# Side-chain swaps in a minibinder against a DUF3822 protein

The target was a DUF3822 domain-containing protein from Flavobacteriaceae.

Target sequence: MAVIRDLNMNKLKLSIQVCLNGLSFLILDCEENQLVWHKKTTFQKEFNPAKILKEIELVYEKEEFLQNPIEEVMLLFSNELYSIVPEEYFIEEEASNYLKFNTKILKTDVVAHDLIEVNNLVIVYIPFTNITNYFFDKYGEFEYKHSISVFAQAILSLEKSLLTKVYLNNYTNSYDLVIVRNGKLLLSNSFTYDSAEDFIYYLLFTLEQLKLDPSEIDLILTGEISEESSFYQIVYTYIKNVQFLKPDLNINFTEEYNNQFQREAFILLKSIECE

Starting binder sequence: MSLFEEFYDLVEELADDDDIDAKFFDNGKIVMFEFNGDGYFIFVGYDNFMFMKYYGNGKFFIFIDPDDDDDEELFEERLEEIIEILEDILERVR

In silico complex, binder last:
């Protein structure tokens, strides 16, 4: 029997963001350059990699969109367990040493790295092997990165100001910082917080360490934060210049994927953009 | 003697100290050690350096490439602070 190509059987790209406390899925139709599906799951607390994998399996059992043939897969690991190393000082054979103080490394762990070519920086991290094995068994070879690599690359590509800009991407109980000035990365870090007081403390501490004045920097917010958030209110108390990231994504969105969604999913959307 | 030369001399002295469990990479350009519960990575380039400090609930990364006057002033302030840290460490292990 000859297989007739369906005009609706376009090439699909899947991006998944794995946080310790949740999952996010996007499916893009690359031929129409259109986002066709999104699923987000929030856990009650941070889970270990084994329990995260069980949650991934549950999503696959329930979601019909994930049963479609997928041409390309991108997996993002989003957590604070990474280190930044200038490329000229990165020694691949010693990669685990760059993480020695961040986390305990097991003999069975695989140390991975991402290159941010614009600034010749290397992000060193540990992917969750049970999860990468699951996706390899399902799709064969696929691409994975640390989410901070995607965020930093996106910001360095768009931000050329001589002024210091602080980009903050918020999650449920953590946030990423990317601080840039004059096309250079000054800092990339991630923090887990339990309260609004922790949230603002880590931000102000970071500014102090970089000798940056809260009244002189521009803070650009993205991720899970809005004008109604208590985190926005506390930030506004201490930082003079606060604004929300204006998404500029090369993706066609239907009306349900508004600017708020595009800011909330910015990193994952940047990872799925077709080039 | 420049601050950079003073820094390099202290790193070499740290590398030779028997009481510090320091590890060295890339022919001694990168040194890693632990002091007072904090982790340290220090490396020296031709015209830049990086200092990484790791502590309980976070990490702090400083990369200094002195391309303008503001960066040079920050570089010198940080280098003096790092020199003081290294001097304190060396004084305590003697």
């Amino acid at each position: 029997m000859a297989v007739i190509r369906d005009l609706n059987m376009n090439k699909l790209k899947l991006s998944i963001q794995v946080c310790l406390n949740g999952l996010s899925f996007l499916i893009l139709d690359c031929e129409e350059n259109q986002l066709v599906w999104h699923k987000k799951t929030t856990f009650q607390k941070e889970f270990n990699p084994a329990k995260i994998l069980k949650e991934i399996e549950l999503v696959y059992e329930k979601e019909e969109f994930l049963q479609n043939p997928i041409e390309e897969v991108m997996l993002l690991f989003s957590n604070e367990l990474y280190s930044i190393v200038p490329e000229e000082y990165f020694i691949e054979e010693e990669a685990s040493n760059y993480l020695k103080f961040n986390t305990k490394i097991l003999k069975t762990d695989v140390v991975a790295h991402d290159l941010i070519e614009v600034n010749n920086l290397v992000i060193v991290y540990i992917p969750f092997t049970n999860i990468t094995n699951y996706f390899f068994d399902k799709y064969g070879e696929f691409e994975y990165k640390h989410s901070i690599s995607v965020f930093a690359q996106a910001i360095l590509s768009l931000e050329k100001s001589l002024l210091t800009k602080v980009y903050l991407n918020n999650y449920t109980n953590s946030y990423d910082l990317v601080i840039v000035r004059n096309g250079k990365l000054l800092l990339s870090n991630s923090f887990t917080y339990d309260s609004a007081e922790d949230f603002i403390y880590y931000l102000l501490f970071t500014l102090e360490q970089l000798k940056l004045d809260p009244s002189e920097i521009d803070l650009i917010l993205t991720g899970e934060i809005s004008e109604e958030s208590s985190f926005y209110q506390i930030v506004y108390t201490y930082i003079k210049n606060v604004q929300f990231l204006k998404p500029d994504l090369n993706i066609n969105f239907t009306e349900e994927y508004n600017n708020q969604f595009q800011r909330e999913a910015f990193i994952l959307l940047k990872s799925i953009e077709c080039e | 003697m420049s601050l950079f030369e003073e820094f390099y001399d202290l790193v070499e002295e740290l590398a030779d100290d028997d009481d510090i469990d320091a590890k060295f990479f890339d022919n001694g350009k990168i040194v890693m050690f632990e002091f007072n519960g904090d982790g340290y990575f220090i490396f020296v380039g031709y015209d830049n350096f990086m200092f990484m400090k790791y502590y309980g609930n976070g990490k702090f990364f400083i990369f200094i490439d002195p391309d303008d006057d503001d960066d040079e002033e920050l570089f010198e302030e940080r280098l003096e602070e790092i020199i003081e840290i290294l001097e304190d460490i060396l004084e305590r292990v003697r």

All structures and binding outcomes here were computer predictions, not measurements.

1. The first mutant was F43L+N48I. Binder F43, on strand 3, rested against target P86 and Y89, while the binder's loop residue N48 hydrogen-bonded to that tyrosine. Bearing both swaps, the binder was predicted to bind far more strongly and became the incumbent, the design on which further swaps were made. L43 kept both partners and I48 settled against target P86, while binder D21 gained a salt bridge to target K100 and binder N27 gained hydrogen bonds to target E88 and Y89. Branched aliphatic side chains may have fitted the proline better, though this mutant could not separate the two swaps.

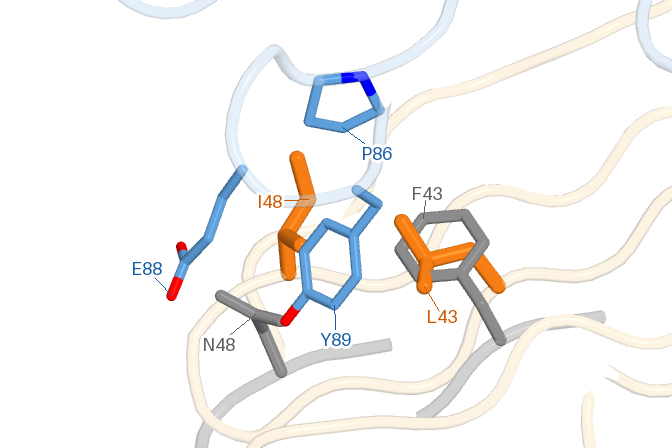
F43L+N48I beside target P86, E88 and Y89, with old side chains gray, new ones orange and target residues blue. These views use one predicted model apiece and draw its polar contacts as dashes; only those that persist from model to model count as bonds in the text.

2. K23P+F60Y replaced a strand 1 lysine salt-bridged to target E94 and a strand 5 phenylalanine touching target L187, T206, Q209 and L210. The pair was likely a setback and was dropped. P23 had no lasting partner, and Y60 lay against target L187, F205 and Q209. Proline removes a charge and suits strands poorly, but the tyrosine could also have been responsible.

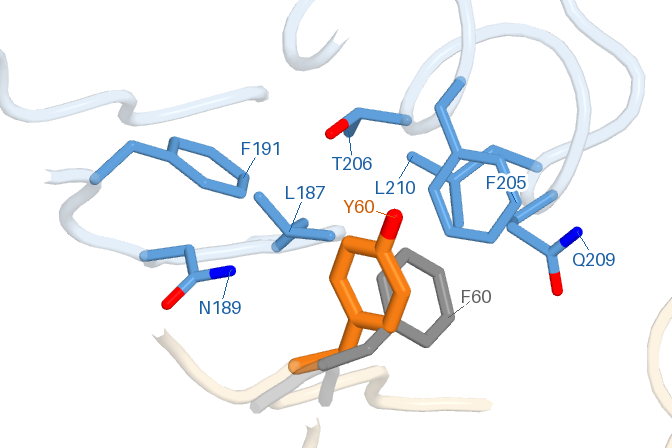
F60Y with target L187, N189, F191, F205, T206, Q209 and L210.

3. L43F restored the starting residue where leucine touched target P86 and Y89. In the model, this mutant looked like a worse binder than the incumbent, so leucine stayed. The ring kept both contacts and also reached target V85. With binder I48 unchanged, this isolated a benefit of L43 and suggested that fit mattered more than reach.

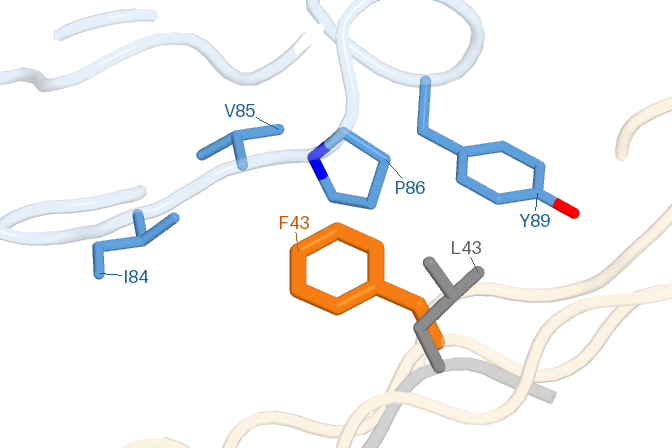
L43F with target I84, V85, P86 and Y89.

4. G39V added a side chain on strand 3, where glycine only grazed target F101. Predicted binding strength shrank, and glycine was retained. V39 and binder M32 both met target F101, but binder E34 and Y54 lost touch with it. The added bulk may have disturbed a better arrangement around that ring.

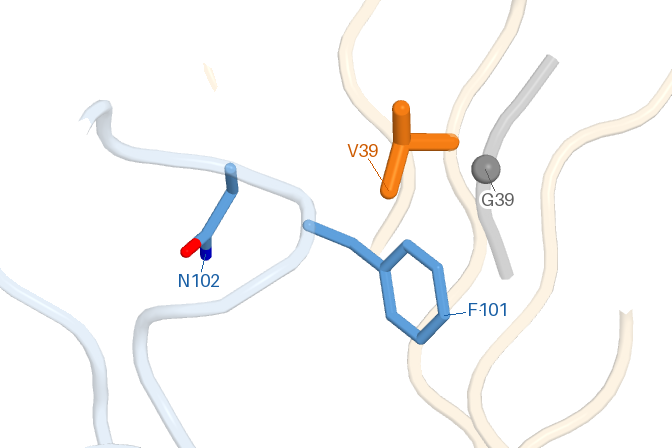
G39V with target F101 and N102.

5. F63H altered a strand 5 residue that nestled against target I84, P86 and L185 and shared a backbone hydrogen bond with target L186. When assessed, the mutant was predicted to underperform the incumbent by a wide margin and was discarded. It could not be placed reliably on the target, so its contacts were unknown. A smaller, more polar ring probably suited this hydrophobic patch poorly.

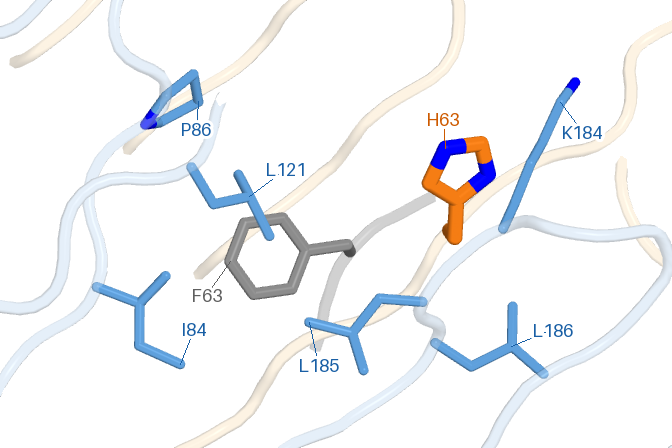
F63H laid onto the earlier design's pose, with target I84, P86, L121, K184, L185 and L186.

6. K23R+L43M changed the lysine paired with target E94 and the leucine against target P86 and Y89. The computed verdict was an impaired binder, and neither swap was kept. R23 preserved the salt bridge and M43 added target V85, while binder N27 lost a hydrogen bond to target Y89. As with phenylalanine, longer reach at position 43 accompanied a worse result, though arginine could have contributed.

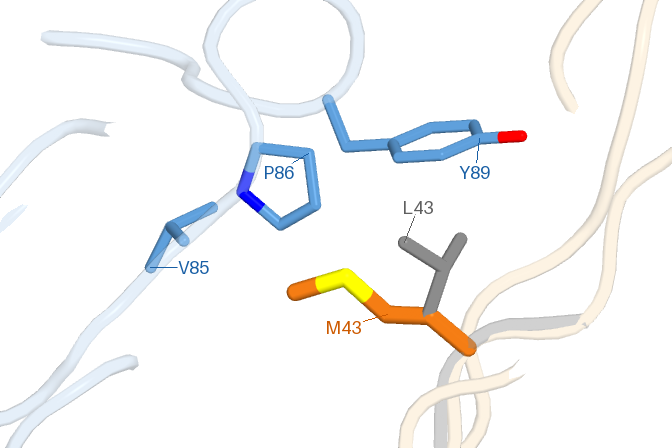
L43M with target V85, P86 and Y89.

7. L74I reshaped a helix 2 residue that leaned on target L210 and K211. With this swap, the binder was predicted to bind more strongly and became the new incumbent. Isoleucine touched the same two residues, so the contacts did not explain the gain. Branching nearer the backbone may have given a snugger fit.

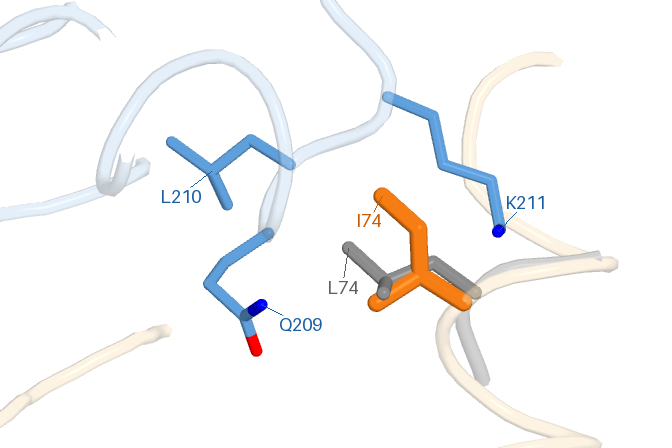
L74I with target Q209, L210 and K211.

8. G58S replaced a strand 5 glycine that had no consistent contact with the target. The swap was likely a large setback and was rejected. Serine found no partner either, while elsewhere binder D21, K23 and F25 lost interactions with target N97, E94 and Y89, respectively, and F25 met target N97 instead. Perhaps glycine allowed a backbone shape that helped seat the whole sheet.

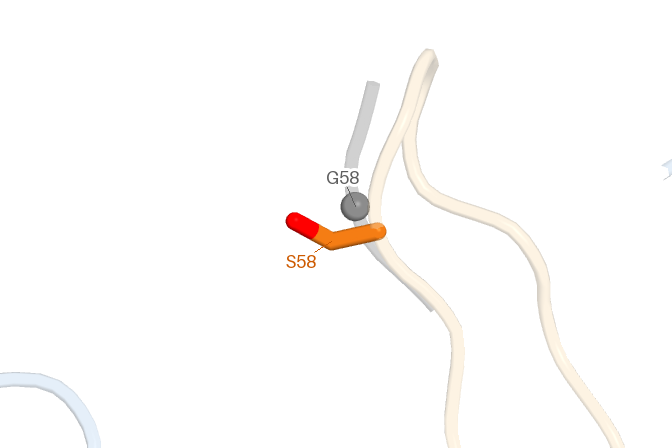
G58S, with no target residue near enough to be drawn.

9. D71E lengthened a helix 2 acid that formed a salt bridge with target R181. As modelled, the mutant looked neither better nor worse than the incumbent, which stayed. Glutamate kept the bridge and also touched target L186, suggesting that either length could deliver the charge.

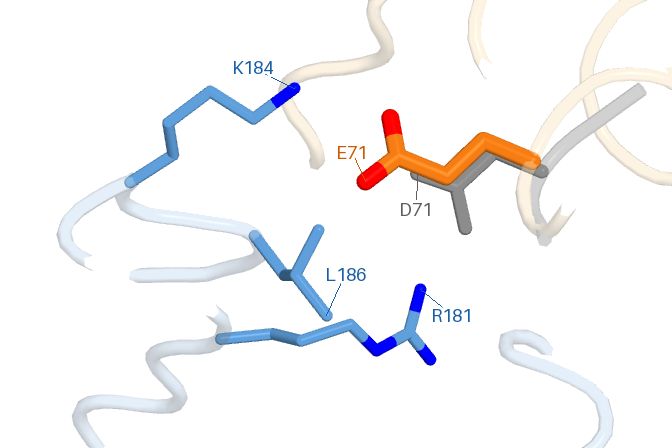
D71E with target R181, K184 and L186.

10. R78L removed a helix 2 arginine that hydrogen-bonded to target Q209. Predicted binding strength held about level, and the swap was not adopted. Leucine made no lasting contact, and binder E73 lost its salt bridge to target K211. These polar links apparently added little, perhaps because water could replace them.

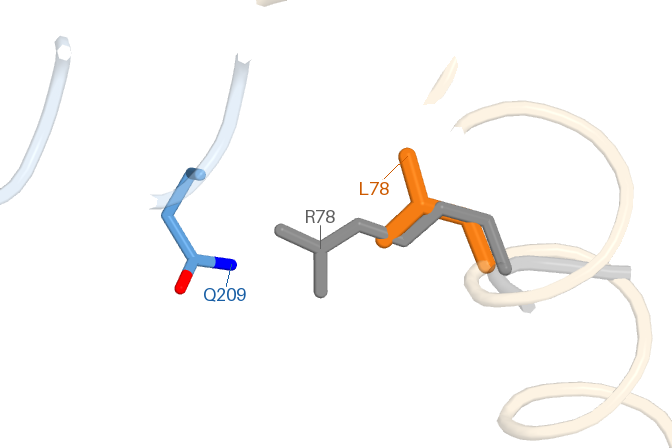
R78L with target Q209.

11. Y55F took the hydroxyl from a loop tyrosine that just brushed target F205. On assessment, the binder was expected to perform like the incumbent, so tyrosine remained. Phenylalanine had no regular target partner, and the hydroxyl seemed dispensable at so marginal a contact.

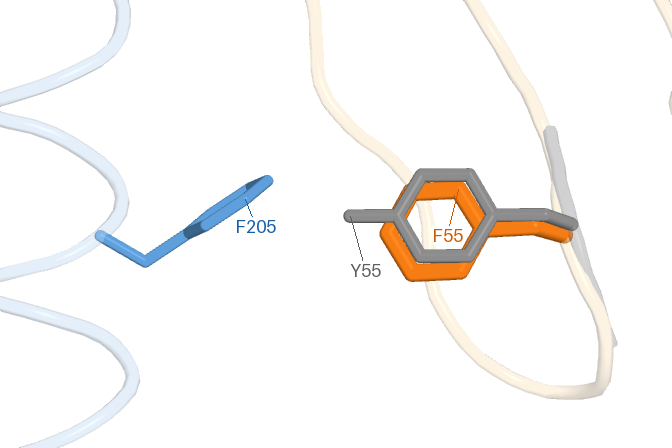
Y55F with target F205.

12. D70E extended a helix 2 aspartate that scarcely reached target R181. The predicted verdict was an equivalent binder, leaving the incumbent in place. Glutamate lay against that arginine and formed a salt bridge with it. Since binder D71 already paired with the same charge, a second acid may have had little to add.

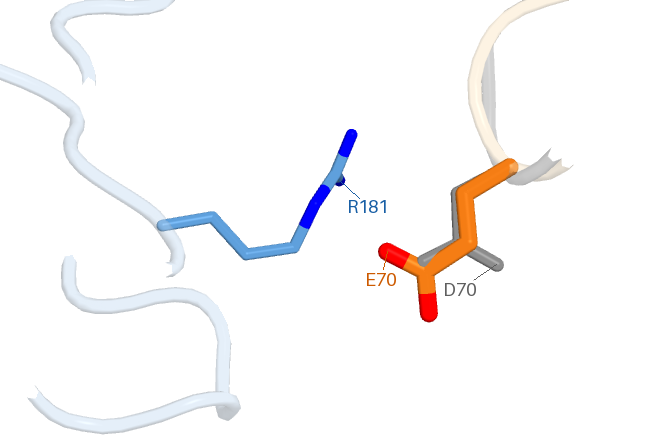
D70E with target R181.

13. N27V changed a loop asparagine that hydrogen-bonded to target E88 and Y89 and rested on the tyrosine. Carrying valine, the binder bound with about the same predicted strength, and the swap was set aside. The side-chain hydrogen bonds vanished, but the packing and a backbone hydrogen bond to target Y89 survived and apparently sufficed.

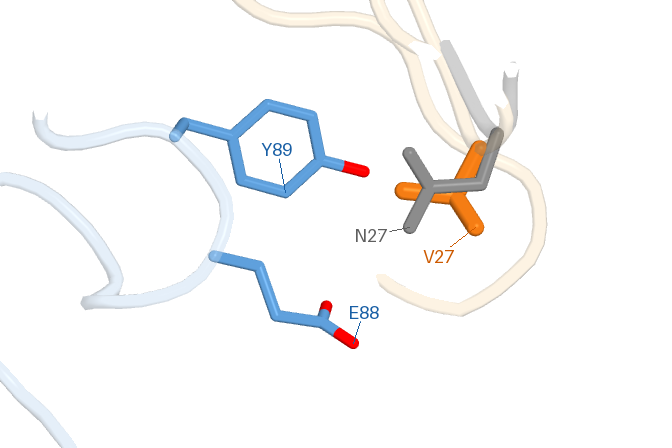
N27V with target E88 and Y89.

14. Y40E+R78E put acids in place of a strand 3 tyrosine that skimmed target F101 and the arginine bonded to target Q209. The pair was likely a major setback and was abandoned. No trustworthy bound arrangement emerged. The tolerance of R78L cast suspicion on losing Y40, which may have supported the binder's fold, but reversing the charge at position 78 could also have hurt.

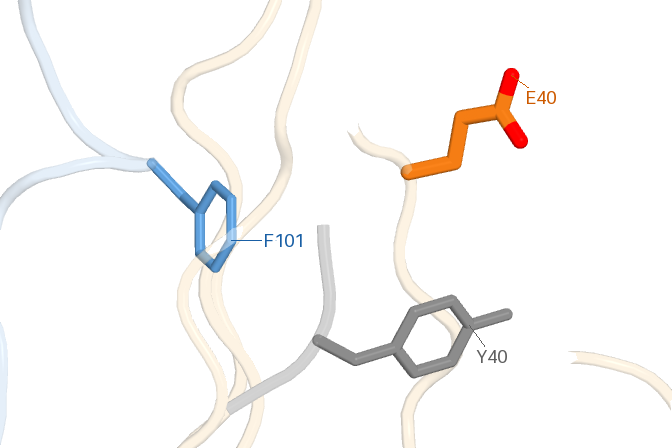
Y40E laid onto the earlier design's pose, with target F101.

15. I62S placed a small polar residue on strand 5, where isoleucine touched target L210. The modelled mutant looked about as good as the incumbent and did not replace it. Serine only grazed target L186 and L210, while binder R78 gained a hydrogen bond to the backbone of target Q209 and binder D21 lost one to target N97. Hydrophobic bulk seemed optional here.

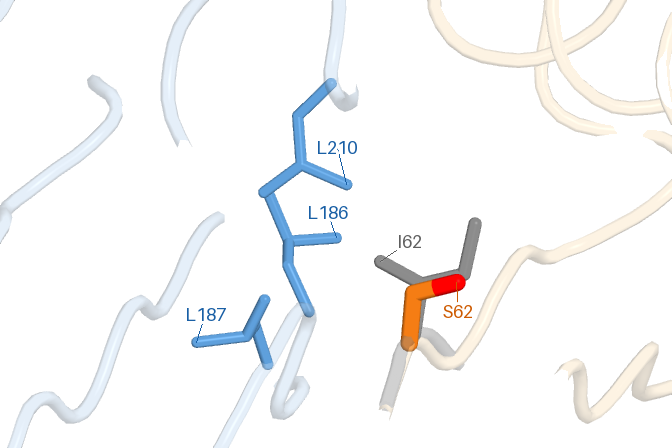
I62S with target L186, L187 and L210.

16. F60Q exchanged the ring lying against target L187, T206 and Q209 for an amide. Predicted binding strength grew, making this mutant the incumbent. Glutamine kept target L187 and met target N189. Farther off, binder D21 and K23 traded interactions with target N97 and E94 for target F101 and K100. A flexible polar side chain may have suited this partly polar site better than an aromatic ring, though the distant shifts could also have mattered.

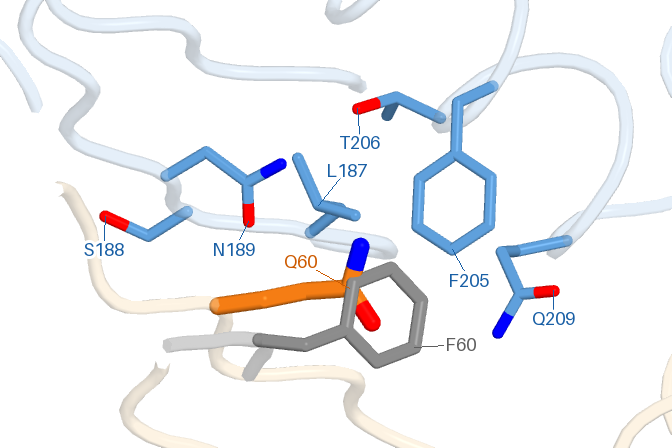
F60Q with target L187, S188, N189, F205, T206 and Q209.

17. F61S+I62V changed two strand 5 neighbors. Binder F61 sat against target S83 and I84 and shared a backbone hydrogen bond with target S188, while binder I62 touched target L210. Once assessed, the mutant was predicted to fall far short of the incumbent and was dropped. S61 kept the backbone bond but lost the packing, whereas V62 kept its partner. Since position 62 had tolerated serine, losing the ring was the likelier cause, although it was not tested alone.

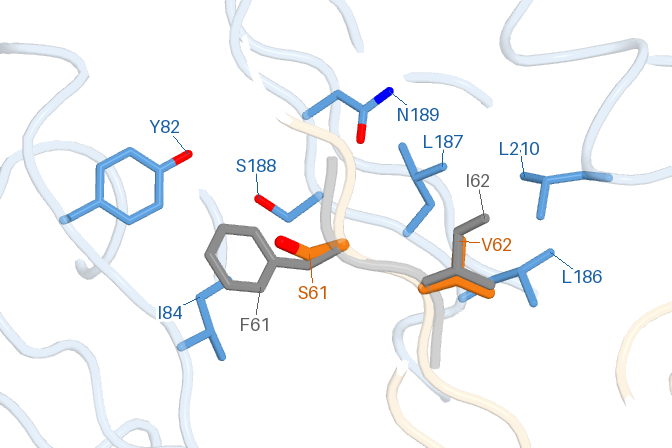
F61S+I62V with target Y82, I84, L186, L187, S188, N189 and L210.

The best design overall carried F43L+N48I+F60Q+L74I and was predicted to bind far better than the starting binder, with a confidently modelled interface.

Final binder sequence: MSLFEEFYDLVEELADDDDIDAKFFDNGKIVMFEFNGDGYFILVGYDIFMFMKYYGNGKQFIFIDPDDDDDEEIFEERLEEIIEILEDILERVR

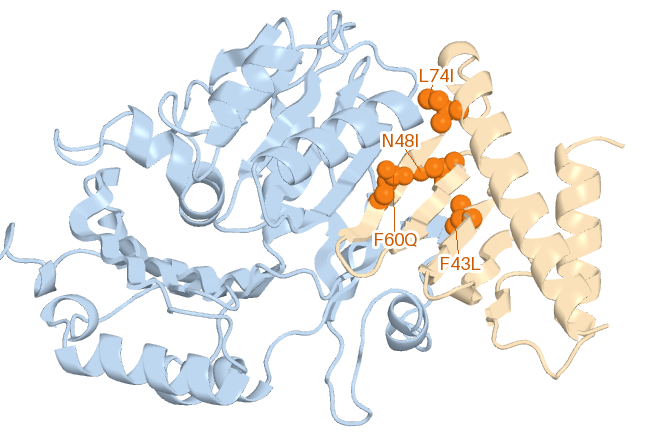
The final complex, with the target pale blue, the binder pale orange and the side chains that differ from the start as orange spheres.

The predictions favored a binder whose strand 5 paired backbone to backbone with target L186, S188 and S190, with phenylalanines at binder positions 61 and 63 covering the patch around target I84. They preferred leucine at 43, accompanied by isoleucine at 48, against target P86, along with glutamine at 60 beside target L187 and N189 and isoleucine at 74 against target L210. Either acid served at 71 opposite target R181, while the single swaps at binder positions 27, 55, 62, 70 and 78 made little difference.

The predictions argued for keeping binder glycines 39 and 58, and against phenylalanine at 43 or histidine at 63. Less certainly, because the evidence came from paired swaps, they also discouraged shrinking binder F61, replacing binder K23 or placing acids at both 40 and 78.